# Nanobody mutations against a HIT domain-containing protein

A tyrosine in a loop just beyond a helix is the landmark of this site on the target, a HIT domain-containing protein from Pseudomonadota. The sequence shown may be a single domain of that protein, and the binder is a nanobody (VHH) of 121 residues. All structures here are models, and every stated effect on binding comes from a computed score of the interface rather than from an experiment.

Target sequence: MVMDIHPIREGHALVIPKRHVGRIAELDLAARQTLFALAERVLGAQEASGYAAGGGNLLLNDGIAANQHIPHLHLHCIPRRHGDTAGFGLRLLARTFGLFGAKTARGKLDAIASALAVHVRADRAP

Starting nanobody: QVQLVESGGGLVQAGGSLRLSCAASGFIFSDVGMHWYRQAPGKEREWVAAINGGTGAAHYADSVKGRFTISRDNAKNTVYLQMNSLKPEDTAVYYCNVIMYDRSGQRYAYWGQGTQVTVSA

Folding the sequences together gives this model.
Amino acid sequence: MVMDIHPIREGHALVIPKRHVGRIAELDLAARQTLFALAERVLGAQEASGYAAGGGNLLLNDGIAANQHIPHLHLHCIPRRHGDTAGFGLRLLARTFGLFGAKTARGKLDAIASALAVHVRADRAP
Amino acid sequence: QVQLVESGGGLVQAGGSLRLSCAASGFIFSDVGMHWYRQAPGKEREWVAAINGGTGAAHYADSVKGRFTISRDNAKNTVYLQMNSLKPEDTAVYYCNVIMYDRSGQRYAYWGQGTQVTVSA
């Protein structure tokens, strides 16, 4: 799990497979299942930590035509809040045209990442 | 045995203020986000505000931004909603809420009993 430095919404995280692949089709079934399972845990962490209220989005830009700007597979986990549709839509549209907005300070990203990690690393108890 | 207990509601004139409290028990309070929702008669429950675990960052619905302040006291396991410049349209039952996941990944939503806020013209 990695934080997006140009977040669409605060707490926007990226899930990246351990294998260095460009496109989703290059992952075998087991790797795709693992990626999606981790993405689900990240969405849960965003909700449990309070960065999301009422849901989240998964977004995969698979290919140049789909605005894949980095040649490595990464799955966006975008926390949502009630009533944020216009702001979310505008920021998503702006990113499509390469308008990424202001960078988030590194110290703030580290704090958010730590807050999310508490909920992602929760151990299964016997 | 997760419990959420709201208090502090009442009758207040427009322009007035109230402070709601939600006392929490049965979980590790400091790590979880806490939410306030409200429900007016005949309407669906709507989200009002949230405060993150860990960082303590606050978030608000547009309809209350600038008037309401959410805060938390981790030593007392309590979240607060300070409501200023109250309007008749703020009249509702206010609920606190937490979402948690168990070790197997099962999602649980917990709600308090609610506290009534009535704002007269």

Residues are numbered sequentially along each chain, not by an antibody scheme. In the starting model, CDR2 lies against the target's Ser49 to Tyr51, CDR1 meets its Ala48, Val118 and His119, and CDR3 covers its Gly44 and Glu47. The framework reaches target Ala53 and His82. Each mutant is made from and compared with the reference, the best design so far, which at first is the starting nanobody.

## D31E and R107N

With D31E in CDR1 and R107N in CDR3, predicted affinity falls sharply. In the reference, binder Asp31 rests against target Val118 and has a backbone hydrogen bond to His119, while binder Arg107 forms a salt bridge with target Glu47. The mutant cannot be placed reliably, so its contacts are unknown. Neutral asparagine cannot keep the charge pair, which is a plausible cost, but the longer glutamate may also contribute.

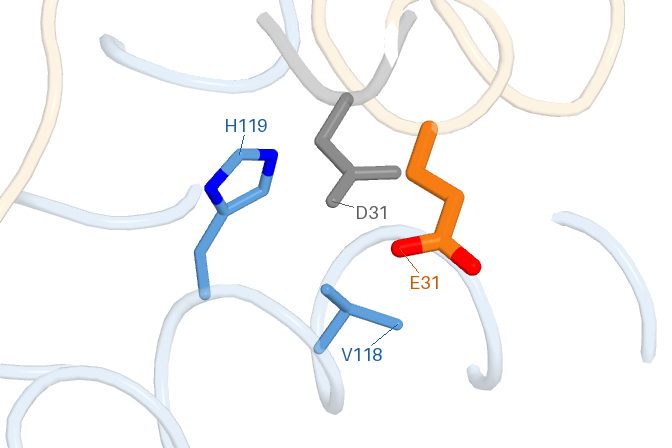
D31E beside target Val118 and His119, with the old side chain gray, the new one orange and target residues blue. These views use one predicted model apiece and draw its polar contacts as dashes; the description keeps to bonds found in a majority of the models.

## G33N and R107N

Pairing G33N in CDR1 with R107N gives a mutant far inferior by the score. Binder Gly33 makes a main-chain hydrogen bond with the backbone of target Ala48, an approach that may leave little room for a side chain. No dependable binding geometry emerges to check this. Because the Arg107 charge is removed too, the effect of G33N alone is unknown.

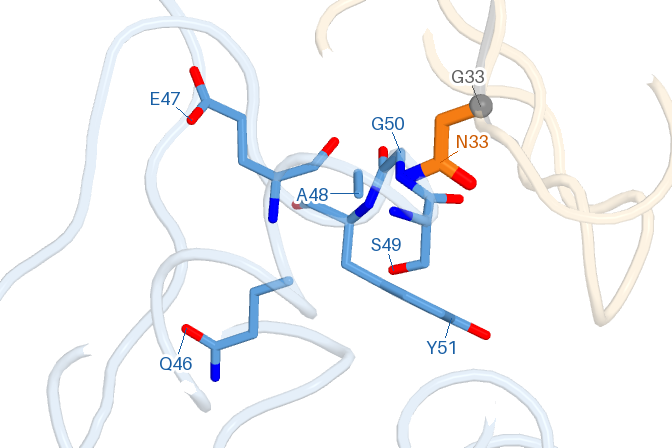
G33N, with the mutant laid onto the earlier design's pose, near target Gln46 through Tyr51.

## S104D

S104D in CDR3 leaves predicted affinity about the same, and the reference stays. Neither serine nor aspartate holds a lasting contact with the target, so the added negative charge appears to have no partner.

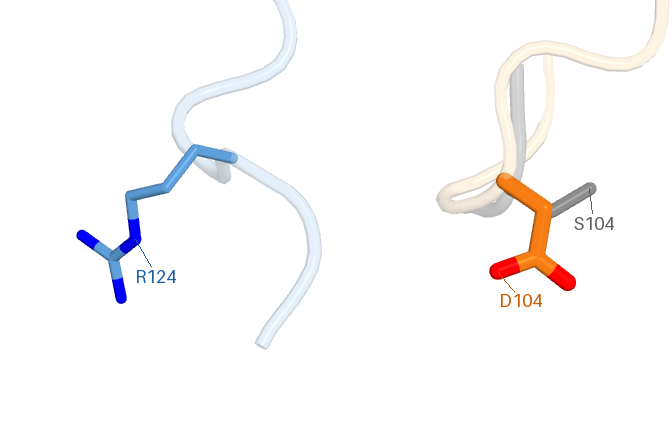
S104D shown with target Arg124.

## H59P and R103S

The combination of H59P in CDR2 and R103S in CDR3 is computed to be unfavorable. Binder His59 lies against target Arg81 and hydrogen-bonds to it, whereas proline keeps only the packing. Binder Arg103 lies along target Arg124, but the much shorter serine merely grazes target Arg41 and Asp123. Either loss could matter, as could the constraint proline places on the backbone.

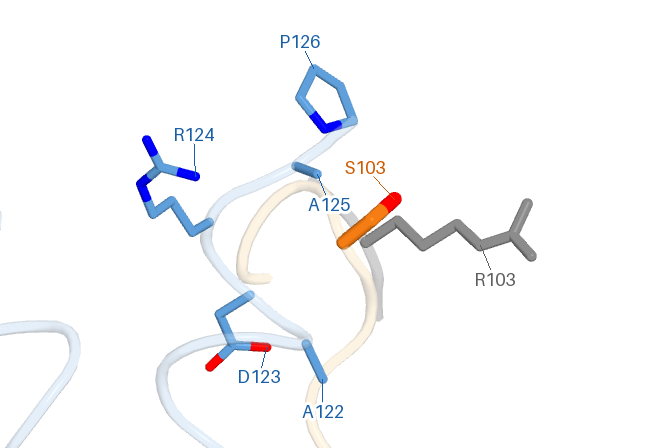
R103S beside the target's Ala122 to Pro126 segment, including Arg124.

## N52D and T55S

The modelled interaction gets much weaker with N52D and T55S, both in CDR2. In the reference, binder Asn52 sits against target Gly50 and Tyr51, and binder Thr55 hydrogen-bonds to that tyrosine while touching target Ala111. The mutant's placement is uncertain. Aspartate replaces a hydrogen-bond donor with a negative charge and serine removes a methyl group, so the result suggests that this patch is sensitive to chemistry even when shape changes little.

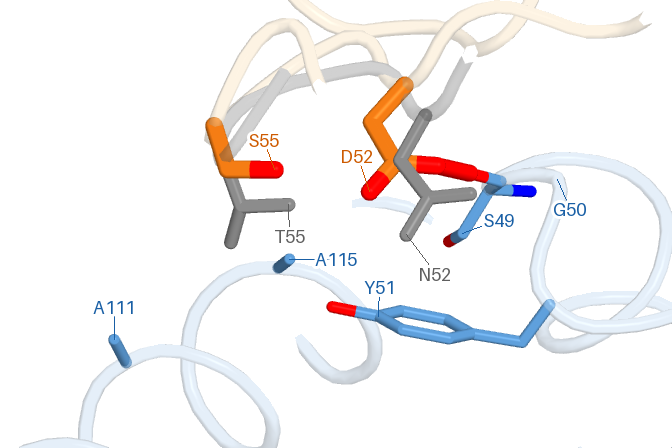
N52D and T55S with target Gly50, Tyr51 and Ala111 among the residues drawn.

## G53E and H59Y

The CDR2 mutant carrying G53E and H59Y is inferior by the score. Binder Gly53 bonds backbone to backbone with target Ser49, and binder His59 engages target Arg81. Both replacements are larger and could crowd these contacts, but without a trustworthy model of the complex the cause remains open.

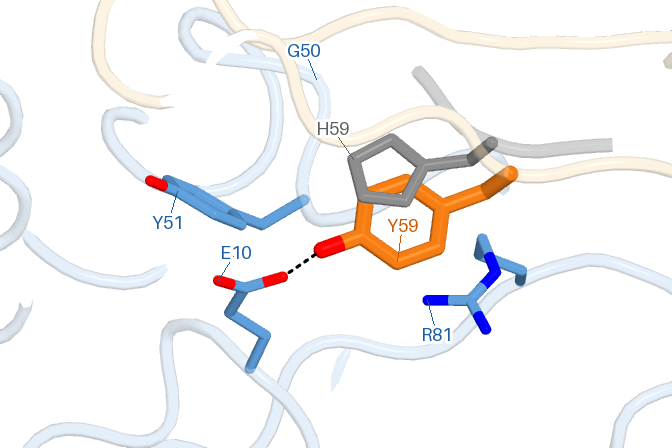
H59Y with target Glu10, Gly50, Tyr51 and Arg81.

## T55L and H59S

T55L and H59S together score about level with the reference and are not carried forward. Binder Leu55 still touches target Ala111, and binder Ser59 still touches target Arg81, but the hydrogen bonds to target Tyr51 and Arg81 disappear. Those bonds may be worth little in this setting, or other effects of the two mutations may offset their loss.

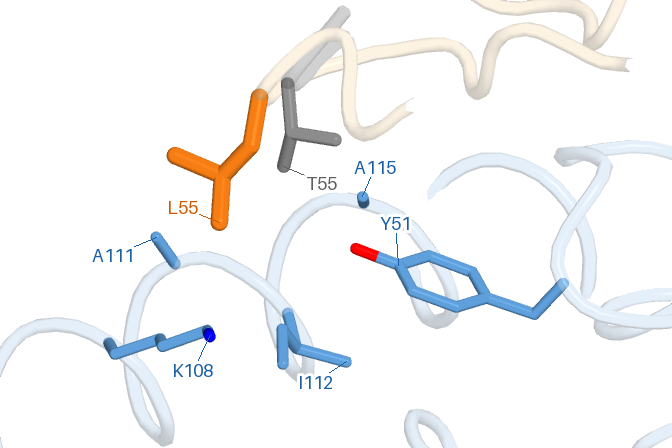
T55L among target Tyr51, Lys108, Ala111, Ile112 and Ala115.

## I99L

Predicted affinity falls steeply with I99L in CDR3. Binder Ile99 rests against target Glu47, and the leucine mutant has no reliable docking arrangement. The two side chains are equal in size and both hydrophobic, but isoleucine branches closer to the backbone. That shape may matter for the fit against the target or for supporting CDR3 itself.

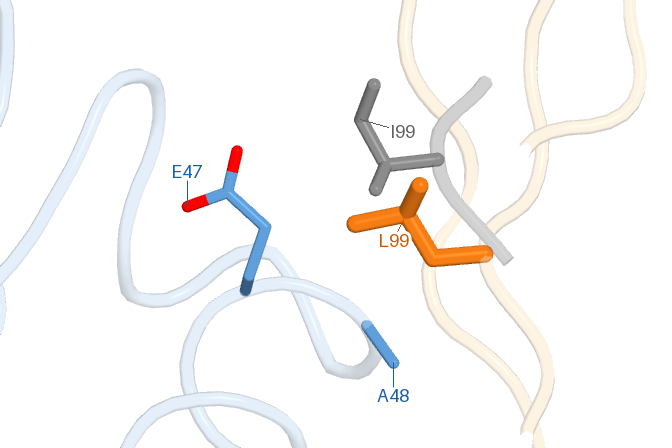
I99L next to target Glu47 and Ala48.

## S104E

S104E makes no appreciable difference to the modelled interaction and is not kept. Glutamate reaches farther than aspartate, yet it too finds no stable partner on the target. This CDR3 position seems to contribute little to the interface.

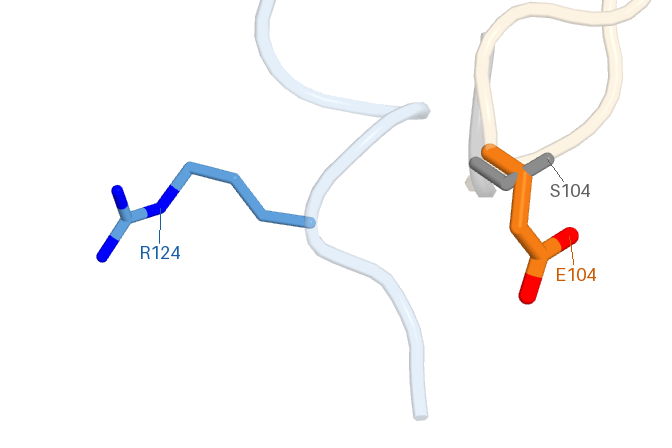
S104E shown with target Arg124.

## V32Y and A57S

With V32Y in CDR1 and A57S in CDR2, predicted affinity rises, and this mutant becomes the reference. Binder Val32 only brushes target Ala48 and His119, while the larger tyrosine settles against both. Binder Ala57 scarcely reaches target Glu10, while serine offers a hydroxyl that hydrogen-bonds to it. Binder Asn52 loses its contact with target Gly50. Each mutation turns a marginal contact into a definite one, so either or both may account for the gain.

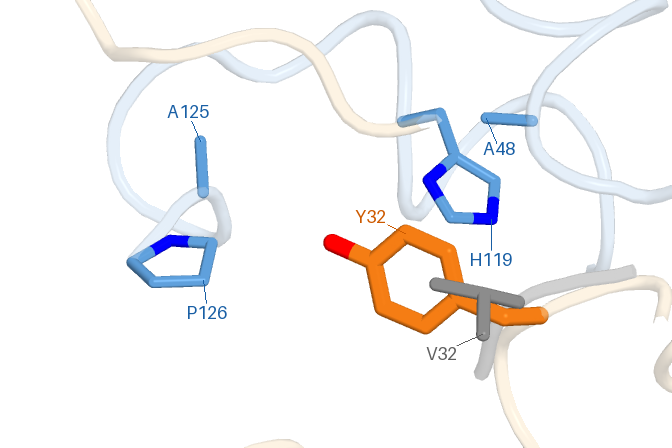
V32Y with target Ala48, His119, Ala125 and Pro126.

## D31T and G53S

Adding D31T and G53S gives a mutant superior by the score, and both mutations join V32Y and A57S in the reference. Binder Thr31 preserves the contact with target Val118 and the backbone hydrogen bond to His119, although it gives up a salt bridge that Asp31 makes with target Arg124 in the preceding reference. Binder Ser53 keeps the main-chain bond to target Ser49 and adds a side-chain bond to the same residue's backbone.

Nearby, binder Asn52 regains target Gly50, and binder Thr55 gains a hydrogen bond to target Glu10 and a backbone one to Tyr51. This suggests a better-seated CDR2, though the contributions of the two mutations cannot be separated.

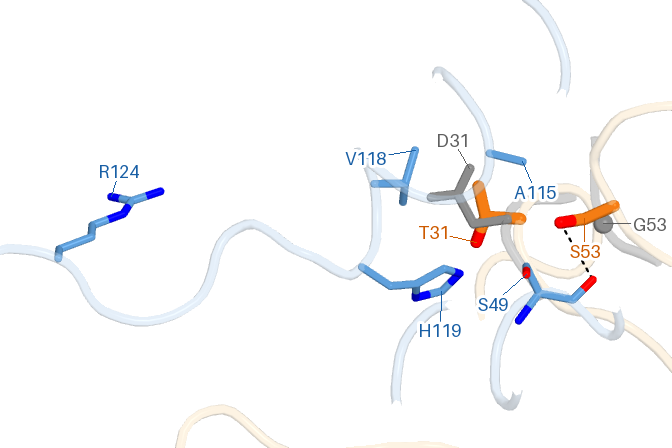
D31T and G53S with target Ser49, Ala115, Val118, His119 and Arg124.

## N52Q and R107T

N52Q with R107T is computed to be strongly unfavorable. In the current reference, binder Asn52 hydrogen-bonds to target Glu10 and Tyr51, and binder Arg107 lies against target Glu47 in a salt bridge. The mutant yields no credible bound model. Glutamine may carry the amide too far for those bonds, and threonine has neither the reach nor the charge of arginine.

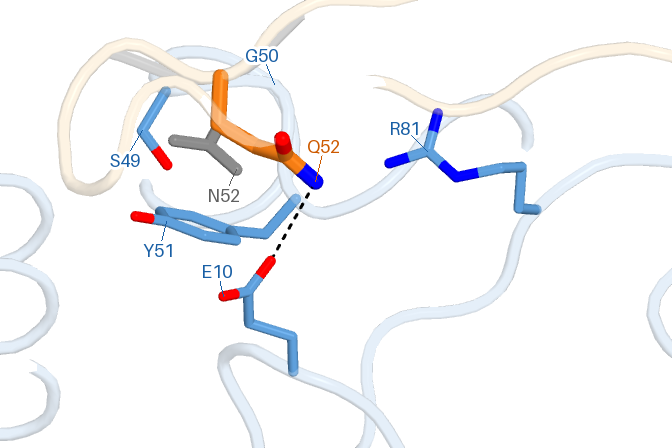
N52Q with target Glu10, Ser49, Gly50, Tyr51 and Arg81.

## Q106R

The score is essentially unmoved by Q106R in CDR3, so the reference is retained. Neither side chain engages the target consistently. A positive charge next door to binder Arg107 seems to bring no benefit without a partner of its own.

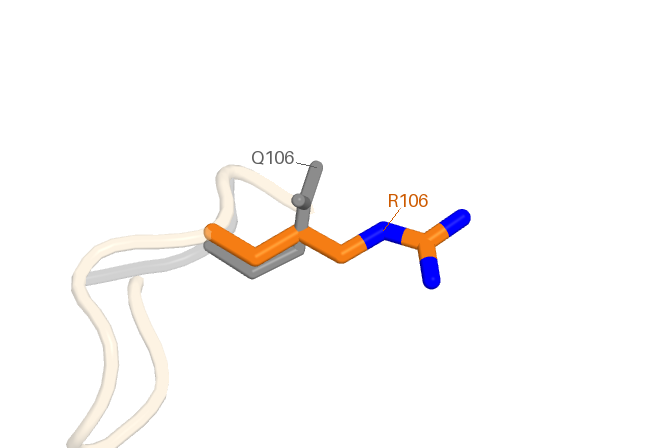
Q106R, with no target residue close enough to be drawn.

## N52I and D102E

N52I in CDR2 and D102E in CDR3 make the modelled interaction far weaker. Isoleucine still fits against target Gly50 and Tyr51, but its hydrocarbon side chain cannot hydrogen-bond to Glu10 or Tyr51. Binder Ser53 and Thr55 also lose their recently acquired hydrogen bonds.

Binder Asp102 has no persistent target contact, and Glu102 only skims target Asp123. New bonds from binder Tyr101 to the backbone of target Glu40, Arg41 and Gly44 do not compensate. Disruption of the CDR2 polar network is the likelier explanation, although N52I is not tested alone.

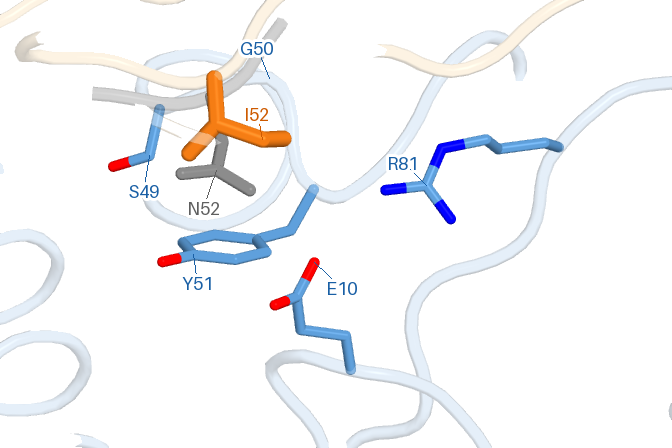
N52I with target Glu10, Ser49, Gly50, Tyr51 and Arg81.

## T31I and S53A

Predicted affinity falls when T31I is combined with S53A. Binder Ile31 keeps the threonine's contacts and adds packing against target His119. Binder Ala53 touches target Ser49 and retains the main-chain bond, but lacks the hydroxyl for the side-chain bond. Elsewhere, binder Asn52 loses its hydrogen bond to target Tyr51, and framework Trp47 parts from target Ala53. The added nonpolar contact apparently does not repay these losses.

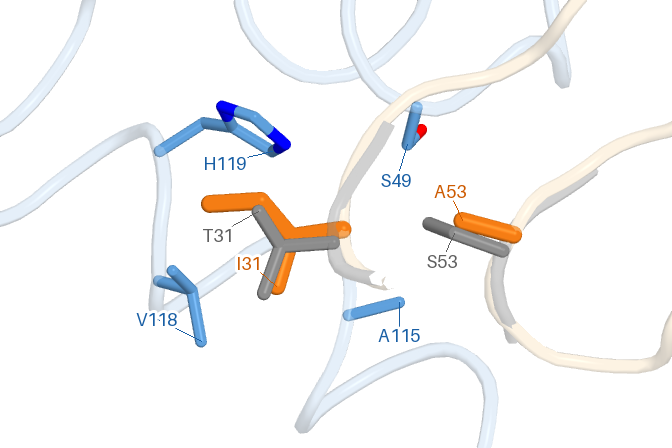
T31I and S53A with target Ser49, Ala115, Val118 and His119.

## I51N

I51N in CDR2 is computed to be roughly neutral and is not adopted. Although it adjoins binder Asn52, neither isoleucine nor asparagine here maintains contact with the target. An unchanged interface score says little about how the mutation affects the nanobody's own stability.

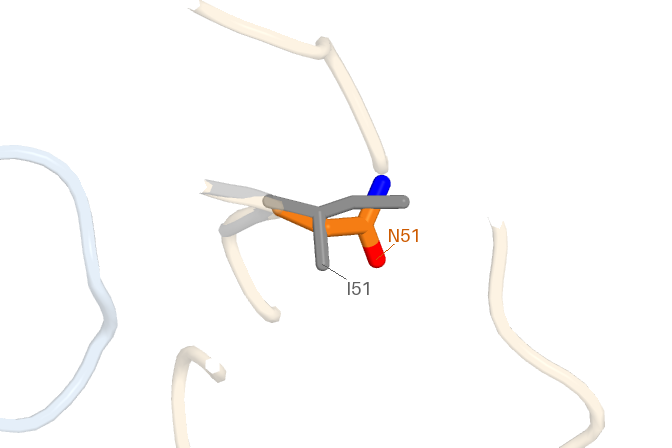
I51N, with no target residue near enough to appear.

## H59T

The modelled interaction gets stronger with H59T in CDR2, and the mutation enters the reference. Threonine gives up the histidine's hydrogen bond and packing with target Arg81, making only glancing contact with that residue and target Arg9. Meanwhile, framework Asp62 gains a salt bridge to Arg81.

The smaller side chain may let the arginine reach this charged partner. Size alone is unlikely to be the whole explanation, since serine and proline bring no gain here, though each comes with another mutation on an earlier reference.

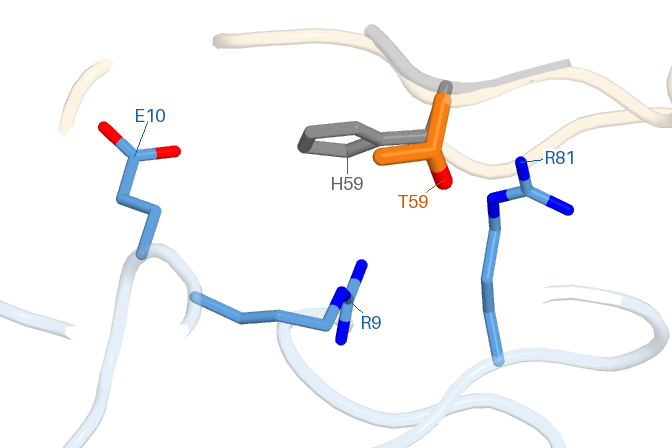
H59T with target Arg9, Glu10 and Arg81.

## The resulting design

The best design overall carries D31T, V32Y, G53S, A57S and H59T. It is far superior to the starting nanobody by the score, and its interface is predicted with confidence.

Final nanobody: QVQLVESGGGLVQAGGSLRLSCAASGFIFSTYGMHWYRQAPGKEREWVAAINSGTGSATYADSVKGRFTISRDNAKNTVYLQMNSLKPEDTAVYYCNVIMYDRSGQRYAYWGQGTQVTVSA

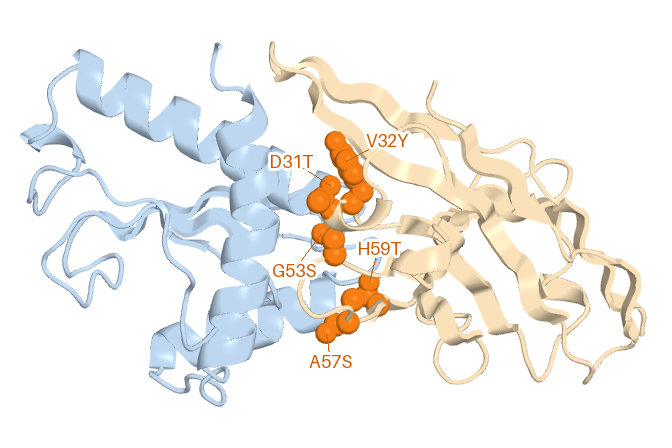
The whole final complex, with the target pale blue, the binder pale orange and the side chains that differ from the start as orange spheres.

## What this target wants from a binder

The predictions favor compact, neutral, polar side chains in CDR2. Binder Asn52, Ser53, Thr55 and Ser57 form a hydrogen-bond network with target Glu10, Tyr51 and the Ser49 backbone. At binder position 59 they favor threonine, with framework Asp62 pairing with target Arg81, while framework His35 and Trp47 cover target Ala53.

In CDR1, the favored arrangement has Thr31 against target Val118, an aromatic Tyr32 against target Ala48 and His119, and Gly33 close to the target's backbone. In CDR3, it surrounds target Glu47 with a beta-branched Ile99, a hydrogen-bonding Tyr101 and a positive Arg107.

The predictions argue against leucine at binder position 99 and against replacing Asn52 or Arg107. They also caution against adding a side chain at binder position 33 or placing glutamate or alanine at 53. Of these warnings, only the one about I99L rests on a single mutation. The substitutions tried at binder positions 51, 104 and 106, which lack lasting target contacts, offer no predicted gain.